A loop proline beside a patch of leucines marks this site on the target, an HTH deoR-type domain-containing protein from Planctomycetota.

Target sequence: MGKPPLSRERSGGSGRSRPMLIVERQQRVLELLERHRTMQLEDLARDLDVSGSTIRRDLIELESRGLIERTRAGAIYKDQEGQEGQEGRKGQSRSAAGEPAIDLSHRMNEQAAQKQAIGRAAAALVRPHMTVLMDGGSTVIHAARLIESRPIQIVTNSLLIASHFIEDERVEILMIGGSLYPRTGITLGPIATGCLADLHADLLLFSLSGIYEQQAYNINLPMAQVEQSMMQQAARSVLLMDATKFGRKSLVQVCRLDEIDEIISDDRLDLSWREQLGERLSIAKSMTD

Starting minibinder: GDDDDDDDKREARRLLILIIIIAQSQGKPVTPEDLKKAEEIIEKYPGNLYKVQYLFLILFIRN

Here is the predicted structure of the unmutated complex.
Amino acid sequence: MGKPPLSRERSGGSGRSRPMLIVERQQRVLELLERHRTMQLEDLARDLDVSGSTIRRDLIELESRGLIERTRAGAIYKDQEGQEGQEGRKGQSRSAAGEPAIDLSHRMNEQAAQKQAIGRAAAALVRPHMTVLMDGGSTVIHAARLIESRPIQIVTNSLLIASHFIEDERVEILMIGGSLYPRTGITLGPIATGCLADLHADLLLFSLSGIYEQQAYNINLPMAQVEQSMMQQAARSVLLMDATKFGRKSLVQVCRLDEIDEIISDDRLDLSWREQLGERLSIAKSMTD
Amino acid sequence: GDDDDDDDKREARRLLILIIIIAQSQGKPVTPEDLKKAEEIIEKYPGNLYKVQYLFLILFIRN
Repeated sequence: MGKPPLSRERSGGSGRSRPMLIVERQQRVLELLERHRTMQLEDLARDLDVSGSTIRRDLIELESRGLIERTRAGAIYKDQEGQEGQEGRKGQSRSAAGEPAIDLSHRMNEQAAQKQAIGRAAAALVRPHMTVLMDGGSTVIHAARLIESRPIQIVTNSLLIASHFIEDERVEILMIGGSLYPRTGITLGPIATGCLADLHADLLLFSLSGIYEQQAYNINLPMAQVEQSMMQQAARSVLLMDATKFGRKSLVQVCRLDEIDEIISDDRLDLSWREQLGERLSIAKSMTD
Repeated sequence: GDDDDDDDKREARRLLILIIIIAQSQGKPVTPEDLKKAEEIIEKYPGNLYKVQYLFLILFIRN
């Protein structure tokens, strides 16, 4: 007896969970490595219940994106916040329950002069009566602190951005709900993207982890999904990215570069990128003391 | 500098207000001992708002 194809996906298997998507598995590998800093290949394979050859292929791909460093027997996590490396790492992971694993403030302090310059240029785009959608990237947090136009409505998934405005009666705050990630203070997941679908913003200020060739990237799938939803709900999208993020891939492709309306970067951005981006690019210069 | 430290402590106290509101909306208790710990966190980690945020979430939301 024929089975009608009424749905878009069917697995005929009974009692078996669906296999992970490759992106989901690679995200899991990266999360394990971020937590443990180093892991052996067989430990990764065991934790994810896949073959060693599957993990080896994942590690090759993640290494090609600069997210990890392979070793003979496994991999080491590469910290993405300080691309110069060790000076931005103060990580002494103390393995005690609830301990802070890394110095979480380093993202705000890395490239701080450049992020403040970019933030100032972004804040100047905000006019009275706008609805401004903001993600929780550290550069966007710099911008949020510099917005002086009032009255405004803000929409954000970031506790740090929402809290900045909490005492300001001229700012209406909409906090996007969702699964809360304590290390970043942002909400993600299907509740967050579902909430966004009912909204419209005049302006989106957001940040990503990298631009490579004609694509823009972020570090994990839940962040990419929220940012994609934000881009769909804003009349005008403005990407805030310091120069160190150019020429870098990350795990998840968020969008094509030409889907972003404007980009603000700092004066270290090389001429090849400036020429390629043309009128969409604004260069923010640091103020001298 | 010194102005940045005062601004960061002000931001940390604003964050505390928001997290207390969230905790109370979830029916979680907010005790005088917790508030004392929150103030100690603010003083111990000036300029480290992500760490302050993480510790507040552990203290009020996930404990």

All structures and binding effects described here are predicted by computation, and none is measured. Residues numbered up to 63 are the binder's, and higher numbers are the target's. Each step makes substitutions in the parent, the best design so far.

Q: Binder Glu11 hydrogen-bonds to target His164, and Leu15 rests on Leu159, Leu160 and Ser163. Does glutamine in place of Glu11, with asparagine in place of Leu15, leave binding unchanged?

A: No, predicted binding falls sharply, and the parent stays. No reliable bound arrangement emerges. A polar amide probably suits the target's leucines poorly, though either substitution could be responsible.

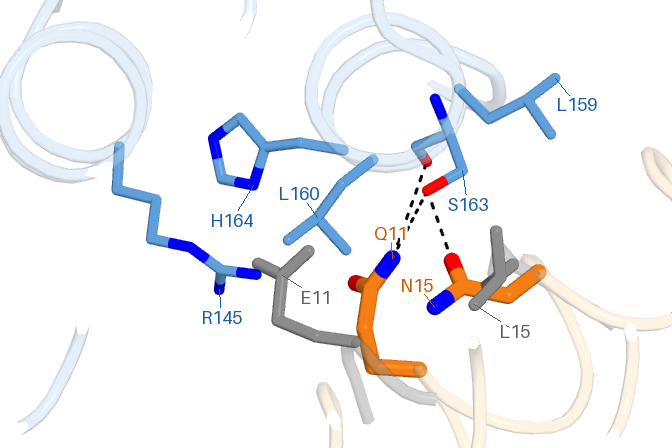
Asparagine in place of Leu15 and glutamine in place of Glu11, with old side chains gray, new ones orange, and target residues including Leu159, Leu160 and His164 blue. Only one of the repeated predictions is pictured each time, with dashes for its possible hydrogen bonds; the discussion ignores those that don't recur across predictions.

Q: Binder Leu49 grazes target Arg145 and Leu160, while Arg62 lies against Pro182. With isoleucine in place of Leu49 and methionine in place of Arg62, is the binder stronger or weaker than the parent?

A: Stronger, by prediction, and both substitutions carry forward. Ile49 settles onto Leu160 and Met62 keeps the proline contact, although Gln53 leaves Gly185. Either new side chain may fit these nonpolar surfaces better.

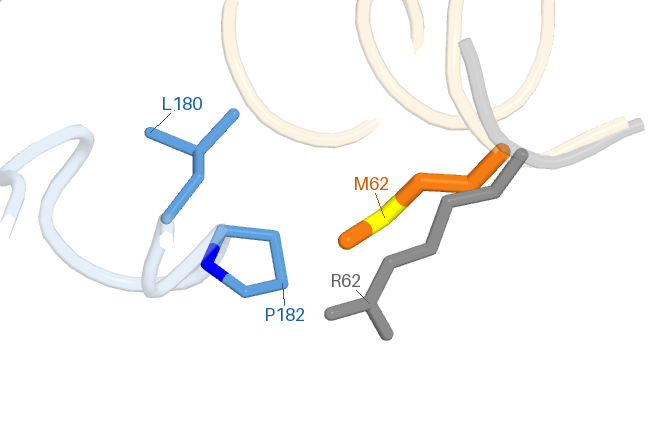
Methionine in place of Arg62, with target Leu180 and Pro182.

Q: Binder Asn48 hydrogen-bonds to the backbone of target Ser105, Ile49 meets Leu160, and Lys51 brushes Leu104. Would you call leucine in place of Asn48, methionine in place of Ile49 and aspartate in place of Lys51 a gain or a loss?

A: Seemingly a large loss in predicted binding, so none is kept. The model finds no convincing complex, leaving no contacts to explain the result.

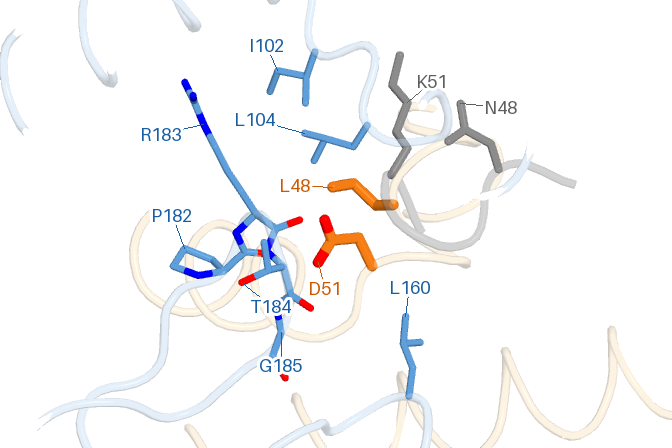
Leucine in place of Asn48 and aspartate in place of Lys51, overlaid on the parent's pose, with target Ile102, Leu104 and Leu160.

Q: Binder Gly1 and Gln24 make no lasting target contact, whereas Asn48 bonds to Ser105. Do serine in place of Gly1, arginine in place of Gln24 and aspartate in place of Asn48 leave binding unchanged?

A: No, predicted binding goes up, and this becomes the parent. None of the new residues holds the target, but Ile17 and Ile21 now reach Ile166 as Leu18 releases it. The first helix may sit more favorably, though no single substitution can be credited.

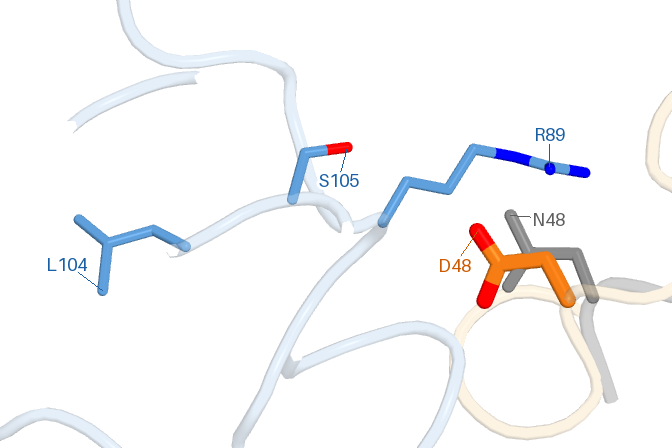
Aspartate in place of Asn48, with target Arg89, Leu104 and Ser105.

Q: Binder Ile17 touches target Ile166 and Glu167, Lys36 has no steady partner, and Leu57 meets Leu159, Leu180 and Pro182. Which describes lysine in place of Ile17, glutamine in place of Lys36 and valine in place of Leu57: stronger or weaker?

A: Neither; it is predicted to bind about equally, and the parent stays. Lys17 adds a salt bridge to Glu167 and Gln53 bonds to the backbone of Arg183, while the shorter Val57 loses Leu159 and Ile21 leaves Ile166. Gains and losses may cancel.

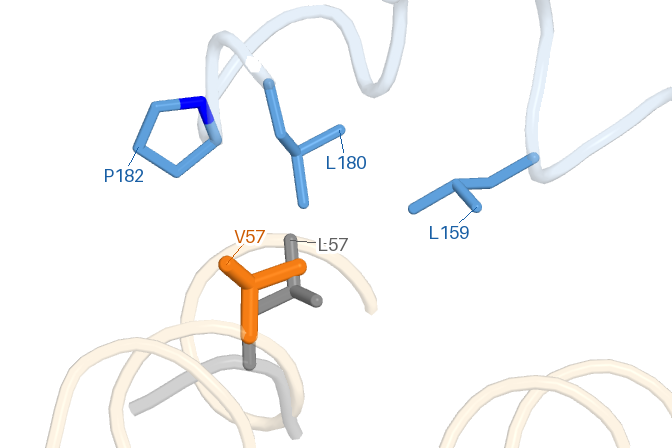
Valine in place of Leu57, with target Leu159, Leu180 and Pro182.

Q: Binder Leu15 covers target Leu159, Leu160 and Ser163, and Tyr50 touches Leu160 and Thr184. In your view, is isoleucine in place of both Leu15 and Tyr50 a gain or a loss?

A: A heavy predicted loss, and both are dropped. The binder cannot be placed with confidence. Isoleucine is hydrophobic, so shape may be the trouble: it branches nearer the backbone than leucine and lacks tyrosine's broad ring.

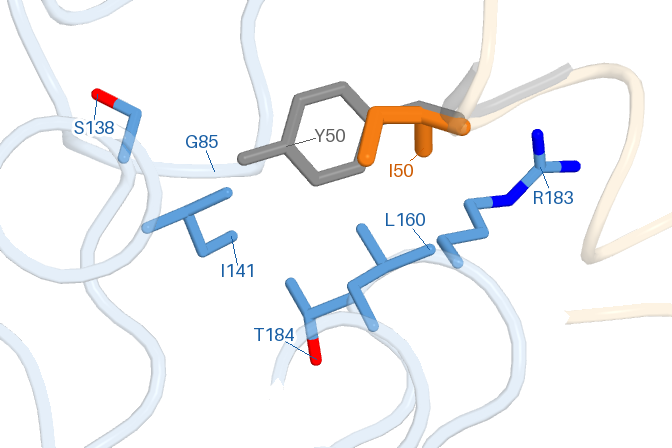
Isoleucine in place of Tyr50, overlaid on the parent's pose, with target Leu160, Arg183 and Thr184.

Q: Binder Arg10, Gly47 and Ile61 have no regular hold on the target. Do glutamate in place of Arg10, phenylalanine in place of Gly47 and leucine in place of Ile61 leave binding unchanged?

A: No, computed binding drops steeply, and the parent stands. No dependable complex forms, and the contacts do not say why. Perhaps the loop needs a backbone shape that glycine adopts easily.

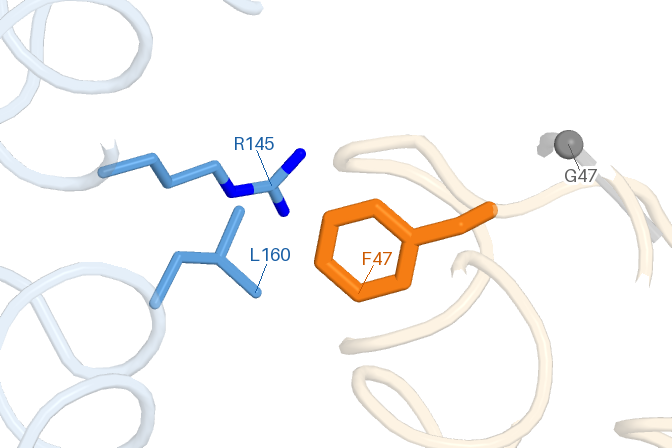
Phenylalanine in place of Gly47, overlaid on the parent's pose, with target Arg145 and Leu160.

Q: Binder Ile17 still meets target Ile166 and Glu167, and Leu57 meets Leu159, Leu180 and Pro182. With just lysine in place of Ile17 and valine in place of Leu57, is the binder stronger or weaker?

A: Neither; modelled binding is roughly equivalent, and the parent remains. Val57 again loses Leu159 while Gln53 gains the Arg183 backbone bond. Lys17 now only skims its neighbors, so its earlier salt bridge looks unreliable.

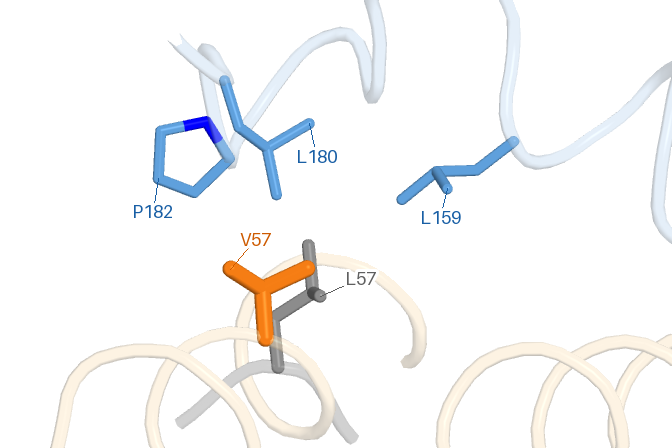
Valine in place of Leu57, beside target Leu159, Leu180 and Pro182.

Q: Binder Glu11 touches target Arg145 and bonds to His164, Pro46 has no steady contact, and Tyr54 lies on Pro182 and Arg183. Are glutamine in place of Glu11, tyrosine in place of Pro46 and leucine in place of Tyr54 a gain or a loss?

A: Seemingly a large loss, as computed, and none carries forward. The binder shifts: Gln11 hardly reaches its partners, Leu54 keeps only Pro182, and Ile17 leaves Ile166 and Glu167. Losing the negative charge near Arg145, or the aromatic ring, may unseat it.

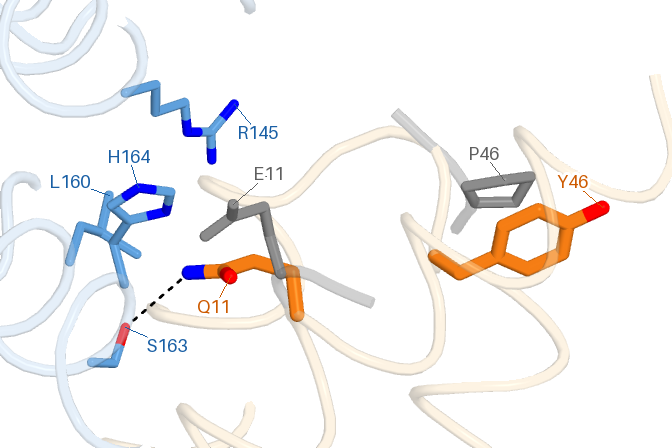
Glutamine in place of Glu11 and tyrosine in place of Pro46, with target Arg145 and His164.

Q: Neither Glu39 nor Lys51 of the binder consistently touches the target. Does leucine in place of Glu39, with glutamate in place of Lys51, leave binding unchanged?

A: No, expected binding goes far down, and the parent is retained. Glu51 reaches target Ile102, but Glu11 loses Arg145, and Ile17 loses Ile166 and Glu167. The harm may be indirect, through altered seating of the first helix.

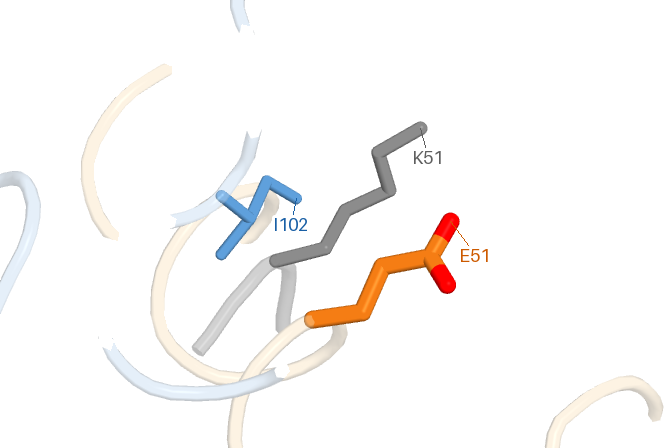
Glutamate in place of Lys51, with target Ile102.

Q: Binder Gln53 touches target Leu160 and bonds to the backbone of Thr184, while Tyr54 covers Pro182 and Arg183. Do tyrosine in place of Gln53 and tryptophan in place of Tyr54 make a stronger binder or a weaker one?

A: A much weaker one, by prediction, so it is set aside. No trustworthy pose appears. The larger rings may crowd the target loop, and glutamine's amide is no longer there to bond to it.

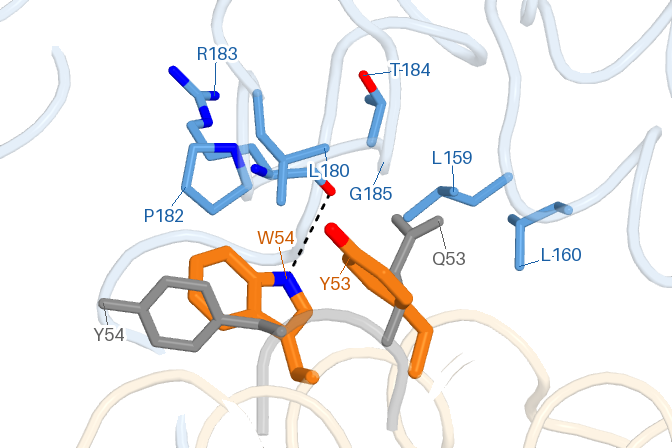
Tyrosine in place of Gln53 and tryptophan in place of Tyr54, with target Pro182, Arg183 and Thr184.

Q: Binder Arg14 touches target His164 and Ile166 and forms a salt bridge with Glu167, while Leu18 nestles against Leu159, Ala162 and Ser163. Would you judge methionine in place of Arg14 and lysine in place of Leu18 a gain or a loss?

A: A severe predicted loss, and neither is adopted. The binder's placement becomes uncertain. Methionine cannot form the salt bridge, and lysine brings charge to a largely nonpolar patch; either could explain the drop.

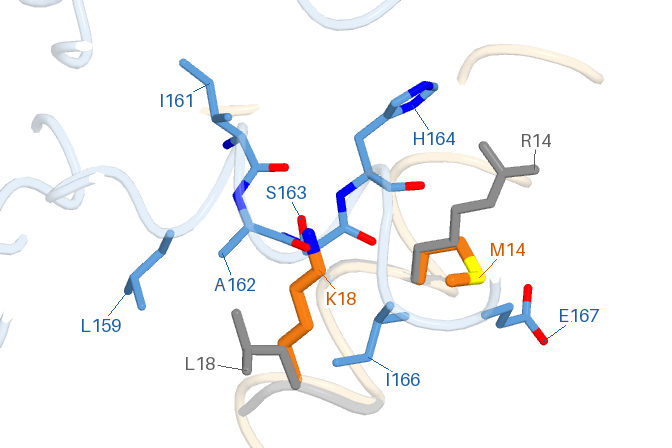
Lysine in place of Leu18 and methionine in place of Arg14, overlaid on the parent's pose, with target Leu159, Ile166 and Glu167.

Q: Binder Asp4 and Ala12 lack stable target contacts, while Leu15 spans Leu159, Leu160 and Ser163. Do glutamate in place of Asp4, glycine in place of Ala12 and valine in place of Leu15 leave binding unchanged?

A: No, predicted binding falls greatly, and the parent stays. Val15 touches only Ser163, apparently too short to reach the leucines. Glycine may also destabilize the helix.

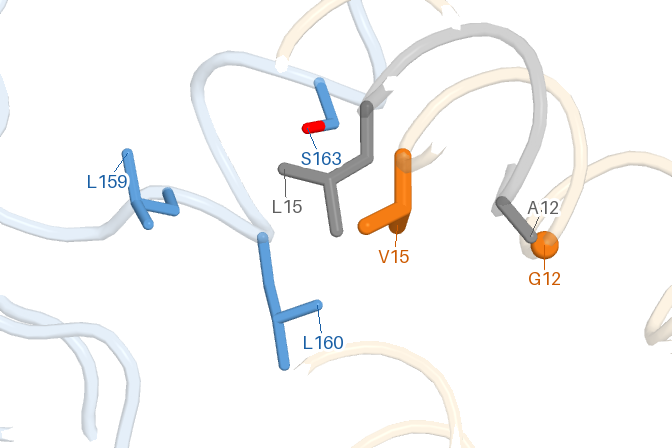
Valine in place of Leu15 and glycine in place of Ala12, with target Leu159, Leu160 and Ser163.

Q: Binder Gly47 and Asp48 make no persistent target contact, while Leu57 sits among Leu159, Leu180 and Pro182. With asparagine in place of both Gly47 and Asp48, and isoleucine in place of Leu57, is the binder stronger or weaker?

A: Far weaker, as modelled, and it is discarded. No clear bound position results. Since earlier designs accommodate Val57 and Asn48, suspicion falls on losing Gly47, although that change is never tested alone.

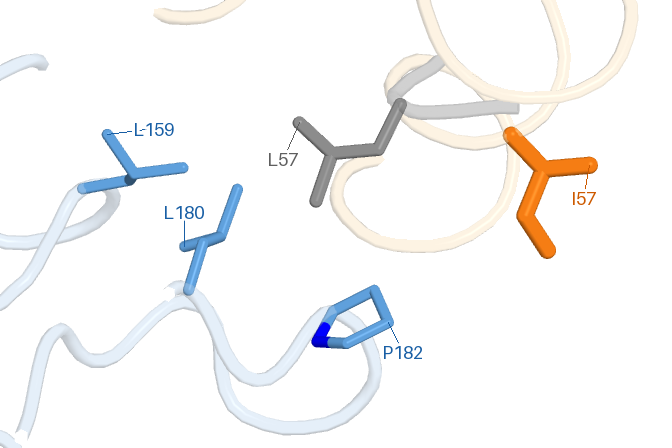
Isoleucine in place of Leu57, overlaid on the parent's pose, with target Leu159, Leu180 and Pro182.

Q: Binder Glu11 meets target Arg145 and His164, while Arg14 touches His164 and Ile166 and pairs with Glu167. Is lysine in place of both Glu11 and Arg14 a gain or a loss, in your view?

A: Seemingly a loss in predicted binding, so the parent holds. Lys11 puts positive charge beside Arg145 and loses the His164 bond, while Lys14 keeps only Ile166. Repulsion and the missing salt bridge probably both contribute.

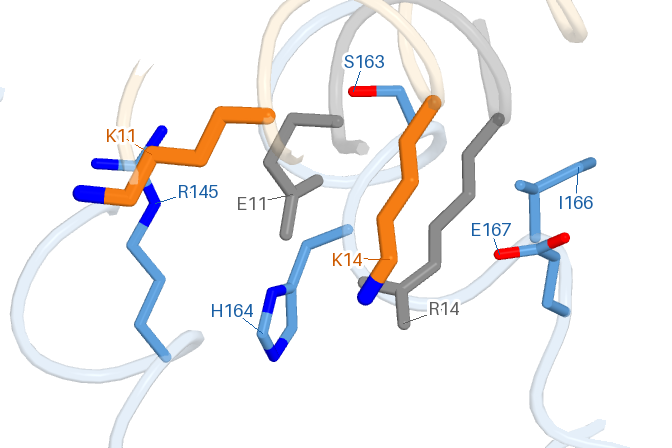
Lysine in place of both Arg14 and Glu11, with target Arg145, His164 and Glu167.

The best design overall comes from the fourth step and is predicted to bind far better than the start, with a confidently modelled interface. It carries Ser1, Arg24, Asp48, Ile49 and Met62.

Final sequence: SDDDDDDDKREARRLLILIIIIARSQGKPVTPEDLKKAEEIIEKYPGDIYKVQYLFLILFIMN

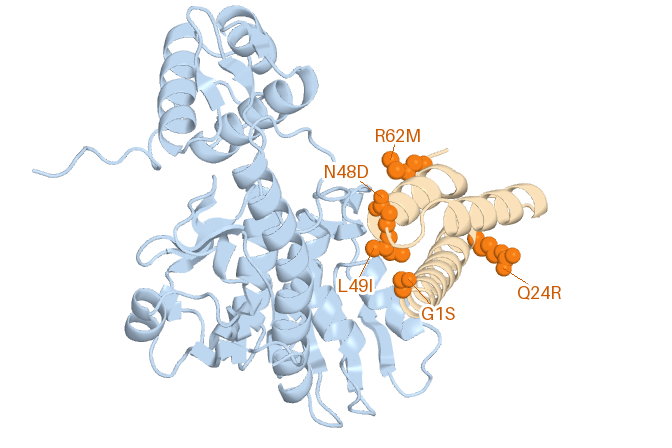
The whole final complex, with the target pale blue, the binder pale orange, and side chains that differ from the start as orange spheres.

The predictions favor a hydrophobic center with matched charges at its edge, though every step changes several residues, so individual roles are inferred. On the binder's first helix, they favor leucines at 15 and 18 against the surface around target Leu159, with Ile17 and Ile21 on Ile166. Glutamate at 11 suits Arg145 and His164, and arginine at 14 suits Glu167.

On the third helix, they favor Ile49 and Tyr50 against target Leu160, glutamine at 53 for the Thr184 backbone, and Tyr54, Leu57 and the nearby Met62 around Pro182. Lysine at 17 and valine at 57 are tolerated together. They disfavor variants with polar or beta-branched residues at 15, positive charge at 11 or 18, or bulkier rings at 53 and 54. Replacing Gly47, or Glu39 and Lys51 together, also looks risky, even though these residues have no steady hold on the target.